The surface of nitrogenase that this binder covers is the exposed edge of a β-sheet, with helices on either side. The edge offers backbone groups for hydrogen bonding, while the helices present largely hydrophobic patches bordered by polar and charged residues.

The target sequence is: MCFFVAVFAANNIARGVLKYAHSGGVRLGGLICNSRKVDREVELIETLAKRLNTQMIHFVPRDNIVQHAELRRMTVNEYAPDSNQAKEYATLAEKIINNKNLAIPTPLEMDELEALLVEFGILDDDTKHADIIGKKAEEVPAT

The starting design, an 80-residue minibinder, is: SFRRDARALARDLGFVSPEDAARRPDRRAVVLPDGLLVVSNGNIVIILLPDDGSDTTSPERAARAVDELGSDPAFLRRRQ

Backbone model:
């Protein structure tokens, strides 16, 4: 459940950026995979990024040190400034600051987004509807 | 400007301001003082930048912002 919600939310944010990109100063700088150890999560996020006219700029691994820091009511940088996770966050920050690949996004239509989720096995009601899943999903979410 | 448009975008997403978005655990976002908006939604983090590519956020601020997005936002609001 959480992962397809994240995909829909990312597309909605891209629609928002598009709304302001032609008249304002907001650009899409990229996507980051914040790992939750979901199968094929990196491949999906890279594919989504390409469809949105952007890039996946970094993969942040999951590390138990984050949970340890949370138990102490601290960020990772406060709890363990020399940890590999703290270094990972520093690497990501440098990538964000140095990122020159700014984009006006190309948000997906709902049927395209659902087809992507079917491709990655996240929407999986396929025995009767695999060849028309986009049509069935279009009929359902339009109401 | 970027800051004005980031505020408008936050309202379109259902927040009063970018700072309000940062307080919501289900739509975790960080607004940096230099105008960089980092919006997290669980497994996917989304980077929004000014259109001229001139981001003045320091590496230290950016690293802290990313770290905060990786943590539970409820406990972050009650920390030191």

Every structure and every effect on binding described here comes from a prediction model, so treat them as plausible estimates, not measurements.

The binder lays its third strand, around residues 44 to 49, along the target's sheet, pairing with the backbone from Arg27 to Asn34. Its first helix rests near the target's Ile13 and Tyr20, and its third near the target's Tyr89 to Ile97. Each design below makes two edits to the binder and is compared with the best design so far.

The first design combines L36N and D67S, and predicted binding is weaker. The model no longer places the binder with confidence. The binder's Leu36, in its second strand, only grazed the target's Ile96, but Asp67, in its third helix, hydrogen-bonded to the target's Thr75 and the backbone of Val76 and Asn77. A shorter, uncharged serine may be unable to maintain that network, though either edit could be responsible.

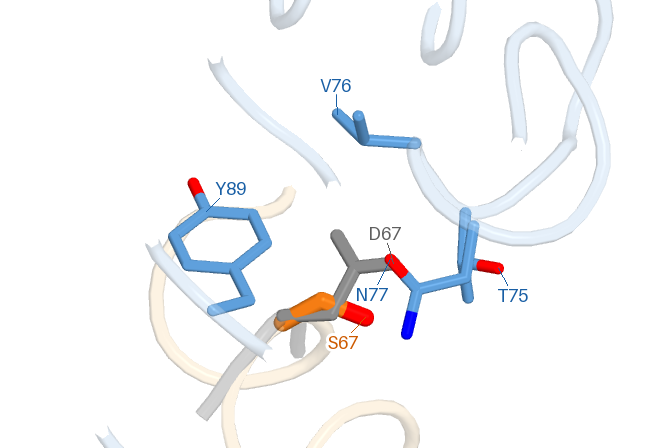
D67S beside the target's Thr75, Val76, Asn77 and Tyr89, with the old side chain in gray, the new one in orange and target residues in blue. Each close-up shows one of several predicted models, with close polar atoms joined by dashes; the text counts only contacts that most of the models share.

I47T with L48V is predicted to be deleterious, again leaving no reliable binding mode. Both positions lie in the pairing strand, where the binder's Ile47 packed against the target's Gly29, Ile32 and Ile96, and its Leu48 against the target's Val17, Val26 and Leu28. Threonine and valine suit strands, but both are smaller and threonine is polar, so hydrophobic packing probably suffers.

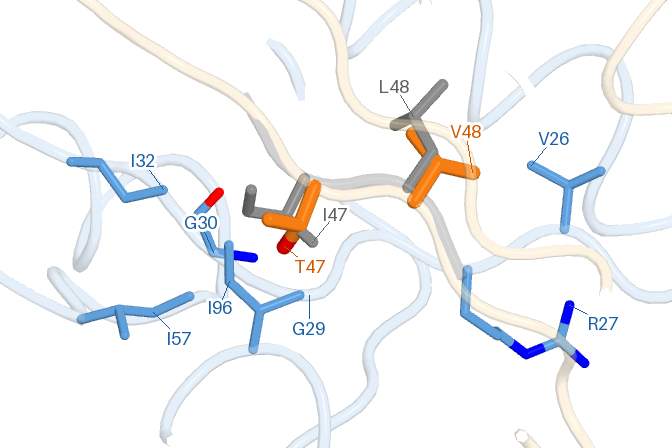
I47T and L48V with the target's Val26, Arg27, Gly29, Ile32 and Ile96.

D51E and D67P together are expected to hurt. The binder's position becomes uncertain here too. Its Asp51, just past the pairing strand, formed a salt bridge with the target's Arg27; glutamate keeps the charge but changes the reach. Proline at 67 gives up the aspartate's side-chain hydrogen bonds and may also distort the helix.

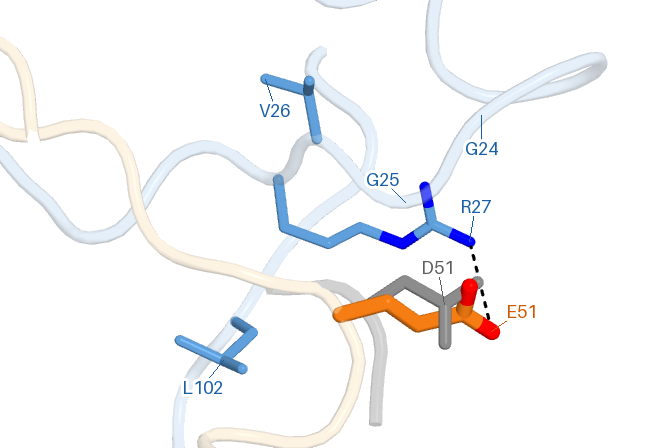
D51E near the target's Gly25, Val26 and Arg27.

With D55R and V66L, predicted binding is stronger. The binder's loop residue Asp55 had only brushed the target's Ile97, whereas arginine packs against it and hydrogen-bonds to the backbone of Ile97 and Asn99. That suits the end of a helix, where carbonyls are often free. In the binder's third helix, Val66 touched the target's Tyr89 and Leu92, and the longer leucine reaches Leu92, Ala93 and Ile96. Both edits carry forward in the new best design so far.

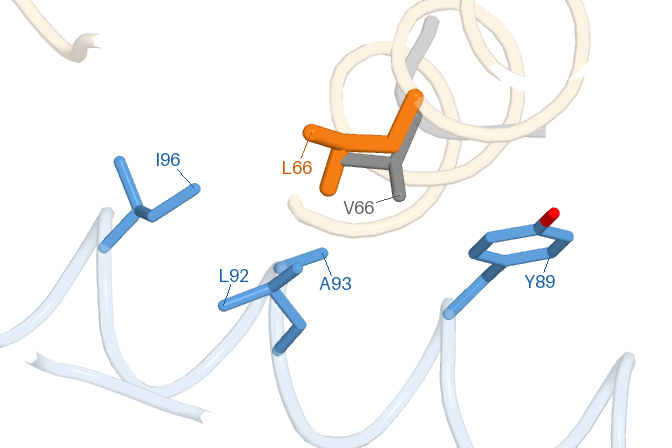
V66L against the target's Tyr89, Leu92, Ala93 and Ile96.

The next design, P50V with D51H, has weaker predicted binding. Unlike proline, the binder's Val50 has a backbone NH, and it pairs with the target's Arg27 while packing on Leu102. But the binder's His51 loses both the salt bridge to that arginine and the backbone hydrogen bond to the target's Gly25. Those losses plausibly outweigh the gain.

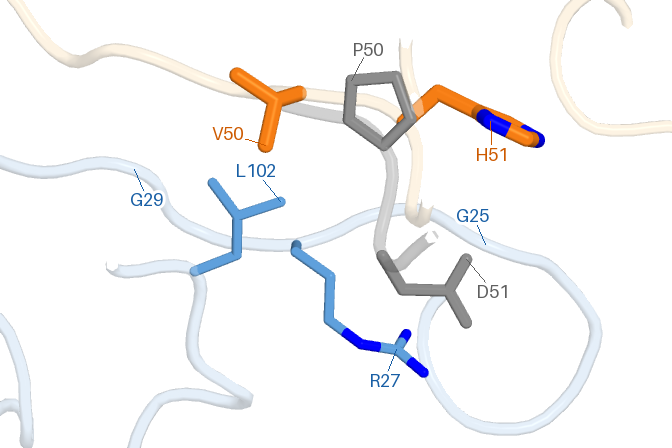
P50V and D51H near the target's Gly25, Arg27 and Leu102, with the old binder superimposed on the new pose.

L49Q plus R55P is predicted to be neutral. The binder's Gln49 keeps leucine's backbone pairing with the target's Arg27 and its contact with Leu102, and adds hydrogen bonds to Asn99 and the Ile96 backbone. Meanwhile, the binder's Pro55 gives up arginine's hydrogen bonds to the same region. A gain and a loss may be cancelling, and neither edit is kept.

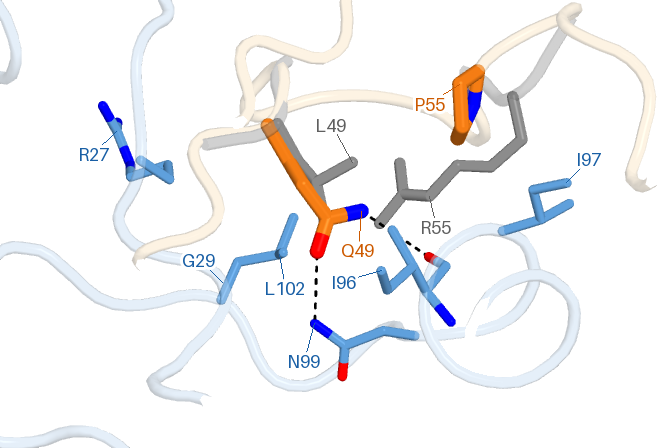
L49Q and R55P with the target's Arg27, Ile96, Ile97, Asn99 and Leu102.

Pairing V45A with R78I makes predicted binding much weaker. The binder's Ala45 still pairs with and touches the target's Ile32, as valine did. Position 78, in the binder's fourth helix, merely trades a glancing contact with the target's Arg73 for one with Arg36. Alanine offers less surface and favors strands less than valine, but the contacts do not explain so large a drop.

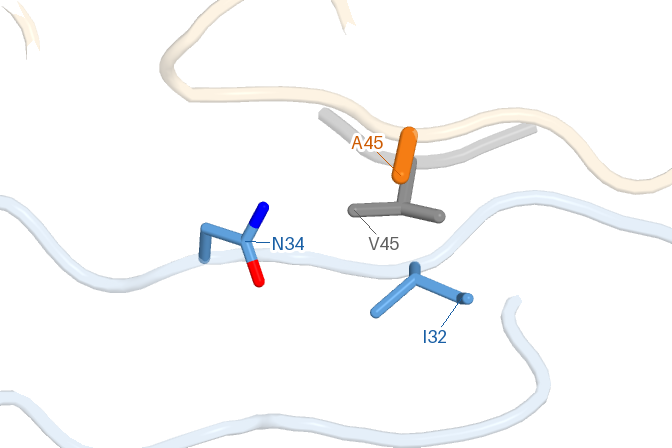
V45A next to the target's Ile32 and Asn34.

V45A appears again alongside L36R, a combination expected to hurt. The binder's Arg36 retains leucine's contact with the target's Ile96, hydrogen-bonds to its backbone and reaches Ile97. Ala45 keeps its contacts, but the nearby binder residue Asn43 loses hydrogen bonds to the target's Asn34 and Glu41. The shared alanine is a reasonable suspect in both designs, although it is never tested alone.

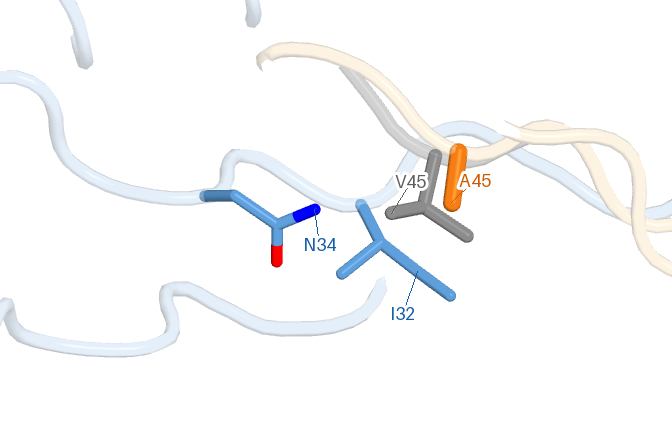
V45A with the target's Ile32 and Asn34.

D5E with I47F is predicted to be beneficial. In the binder's first helix, Asp5 packed against the target's Tyr20 and Gly24, and glutamate only skims that area. The binder's Phe47 preserves the strand pairing and isoleucine's packing, then extends onto the target's Gly30, Ile57 and Asn99. Glycines leave room on the face of a sheet, and a flat ring can fill it. That makes Phe47 the likelier contributor, and both edits join the best design so far.

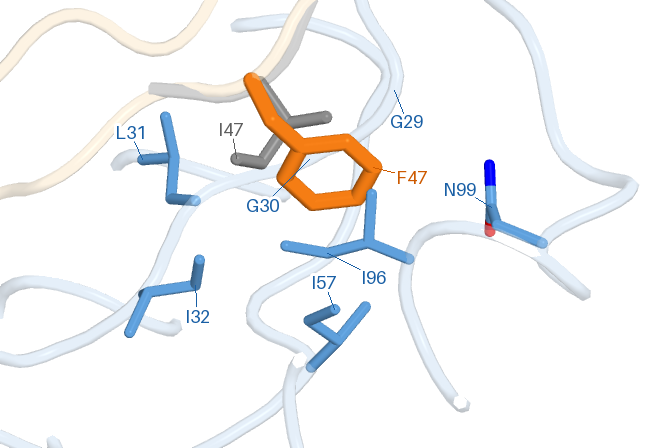
I47F among the target's Gly29, Gly30, Ile32, Ile57, Ile96 and Asn99.

Adding T57V and S71R strengthens predicted binding. Both are in binder loops. Val57 touches the target's Ile97 as threonine did, with a methyl replacing the hydroxyl. Ser71 hardly reached the target, but arginine forms a salt bridge with its Glu70. Close by, the binder's Asp72 gains a hydrogen bond to the target's Gln67, and the binder's Phe75 settles against Gln67 and Leu71. The charge pair may help seat this end of the binder, and both edits are retained.

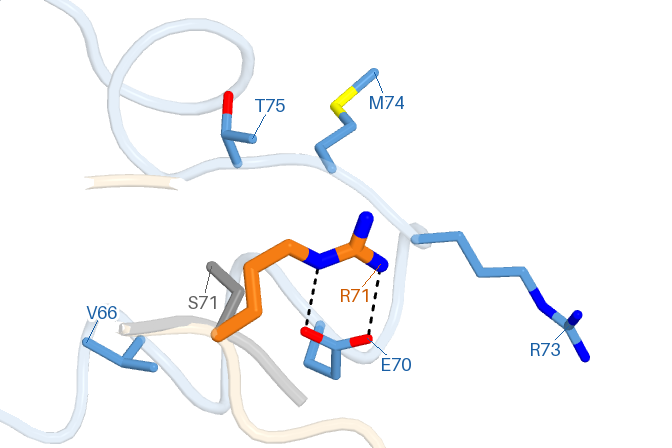
S71R near the target's Val66, Glu70 and Thr75.

For I46Q with P73A, predicted binding is weaker. The binder's Ile46 sat on the pairing strand against the target's Ala10, Ile13 and Leu31. Glutamine keeps those neighbors and hydrogen-bonds to the Ala10 backbone, but that may not repay the cost of putting an amide in a greasy site. In the binder's fourth helix, Ala73 also loses proline's contact with the target's Glu70.

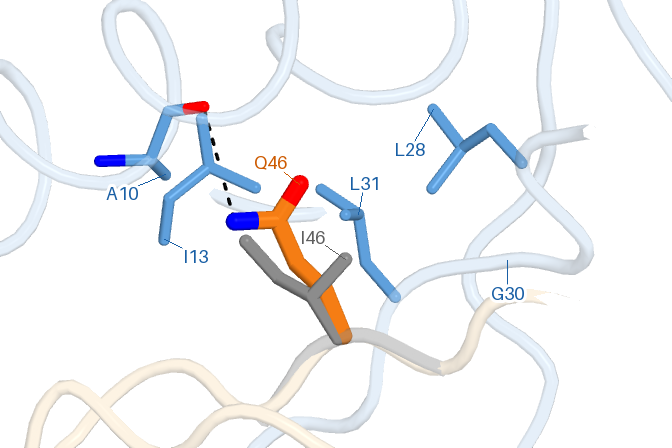
I46Q facing the target's Ala10, Ile13 and Leu31.

F2Y and F75T are expected to hurt considerably. Near the binder's N-terminus, Tyr2 keeps phenylalanine's contact with the target's Val26 and adds Gly25. At the other end, Thr75 abandons the packing against the target's Gln67 and Leu71 and only grazes Glu70. Removing that ring seems the likelier cause, though contacts with the target's Ile13, Gly25 and Ile97 also change elsewhere.

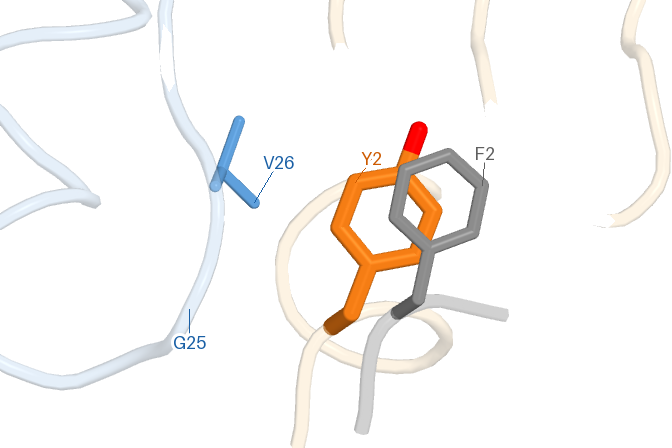
F2Y beside the target's Gly25 and Val26.

G42R together with I46Q is predicted to be deleterious. The binder's Gly42, in the loop before the pairing strand, made backbone hydrogen bonds to the target's Asn34 and Arg36. Arginine loses them and brings a positive charge close to Arg36. The binder's Gln46 again hydrogen-bonds to the target's Ala10 from within a hydrophobic site, so both edits have a plausible cost.

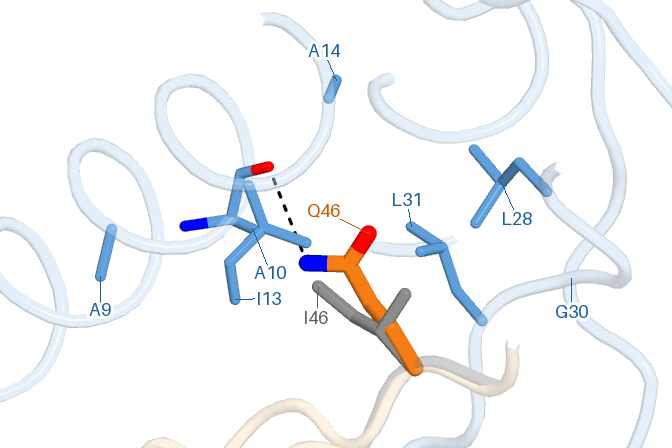
I46Q surrounded by the target's Ala10, Ile13, Leu28 and Leu31.

When G42R accompanies A62L, predicted binding is also weaker. This time the binder's Arg42 keeps the backbone bond to the target's Asn34, but still sits near the like-charged Arg36. In the binder's third helix, Leu62 adds the target's Ile96 to alanine's contacts with Ala93 and Ile97, while the binder's Leu66 loses touch with the target's Tyr89. Repulsion fits both Arg42 designs, and the leucine's own effect remains unclear.

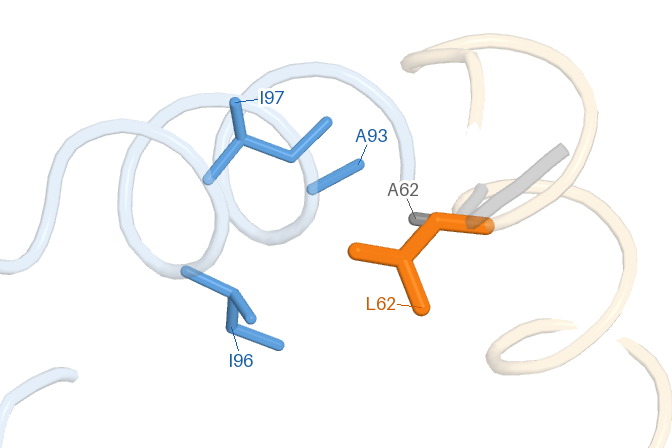
A62L against the target's Ala93, Ile96 and Ile97.

A8L with L48Y is predicted to be strongly deleterious, and the model finds no convincing placement. The binder's Ala8, in its first helix, lay against the target's Tyr20, and its Leu48 against the target's Val17, Arg27 and Leu28. Either larger side chain could crowd its site. Since valine at 48 also came with an uncertain pose, leucine may be a close fit there.

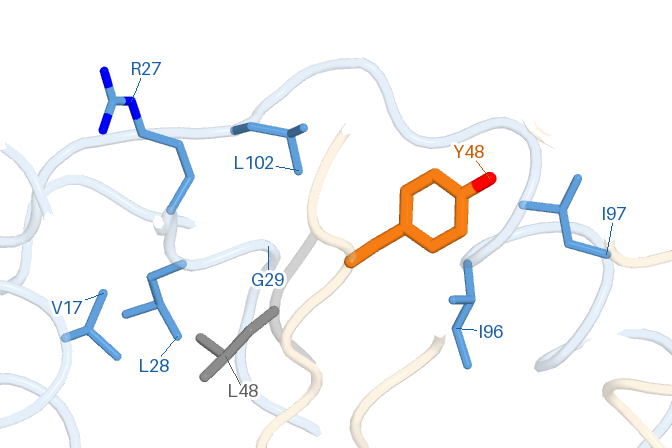
L48Y with the target's Val17, Arg27, Leu28 and Gly29.

Combining L49P and L66V gives much weaker predicted binding. No dependable pose emerges. The binder's Leu49 paired with the backbone of the target's Arg27 and packed on Asn99 and Leu102. Glutamine preserved that pairing earlier, but proline has no backbone NH to donate. Returning to Val66 also shrinks the side chain facing the target's Tyr89 to Ile96, but the starting design docked with valine, so proline is the stronger suspect.

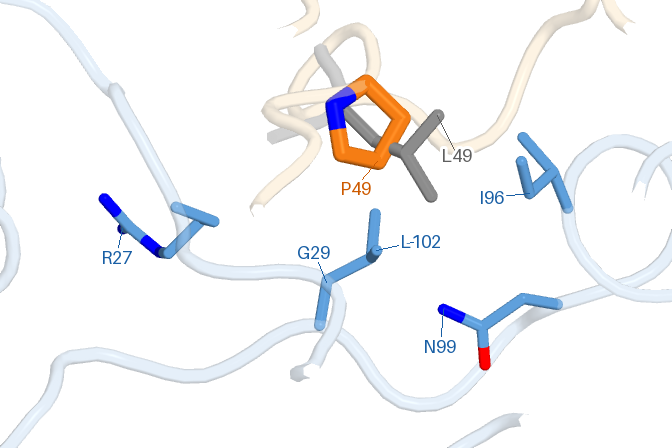
L49P near the target's Arg27, Asn99 and Leu102.

E5R with G70A is expected to hurt a great deal. The binder's Arg5 replaces glutamate's light contacts with a hydrogen bond to the target's Ser23. In the binder's third helix, Ala70 packs on the target's Tyr89, which glycine scarcely touched, while the binder's Leu66 loses that contact. The added methyl may nudge the helix, but these changes do not clearly account for the size of the effect.

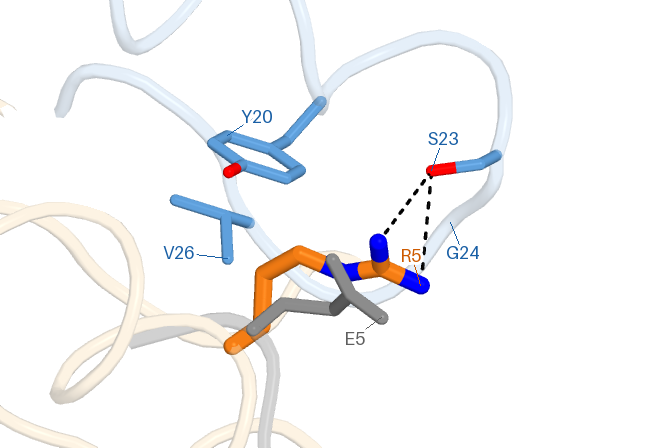
E5R beside the target's Tyr20, Ser23, Gly24 and Val26.

The best design overall carries D5E, I47F, D55R, T57V, V66L and S71R. Its predicted binding is much stronger than that of the starting design, and its interface is modelled with confidence.

Its sequence is: SFRREARALARDLGFVSPEDAARRPDRRAVVLPDGLLVVSNGNIVIFLLPDDGSRTVSPERAARALDELGRDPAFLRRRQ

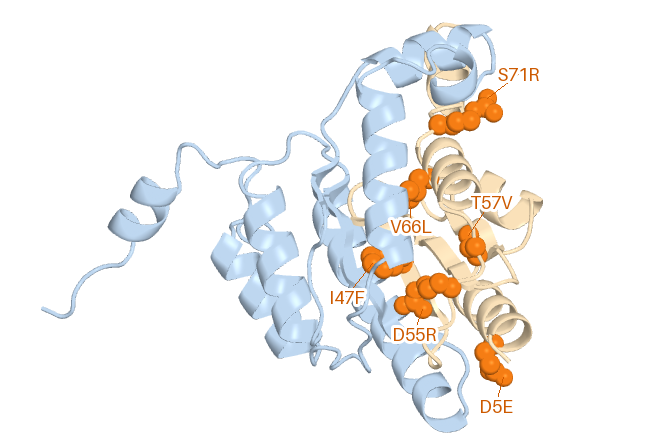
The final complex, with the target in pale blue, the binder in pale orange and side chains that differ from the start as orange spheres.

For this target, the predictions favor an unbroken binder strand paired with the sheet edge and lined with hydrophobic side chains: Ile44, Val45, Ile46 and Leu48, with an aromatic ring at 47 over the target's Gly29 and Gly30. Binder position 49 appears to accept leucine or glutamine, provided its backbone can pair. On the flanks, they favor the binder's Leu66 against the target's Tyr89 to Ile96, and its Phe75 against the target's Gln67 and Leu71.

Around that core, the favored polar residues have specific partners: the binder's Asp51 with the target's Arg27, Arg71 with the target's Glu70, Asp67 with the target's backbone at Val76 and Asn77, and Arg55 with its backbone at Ile97 and Asn99. The predictions argue against proline at binder position 49, smaller or polar residues at 45 to 47, resizing 48, and a positive charge at 42 beside the target's Arg36. Because the edits always came in pairs, each of these preferences is an inference.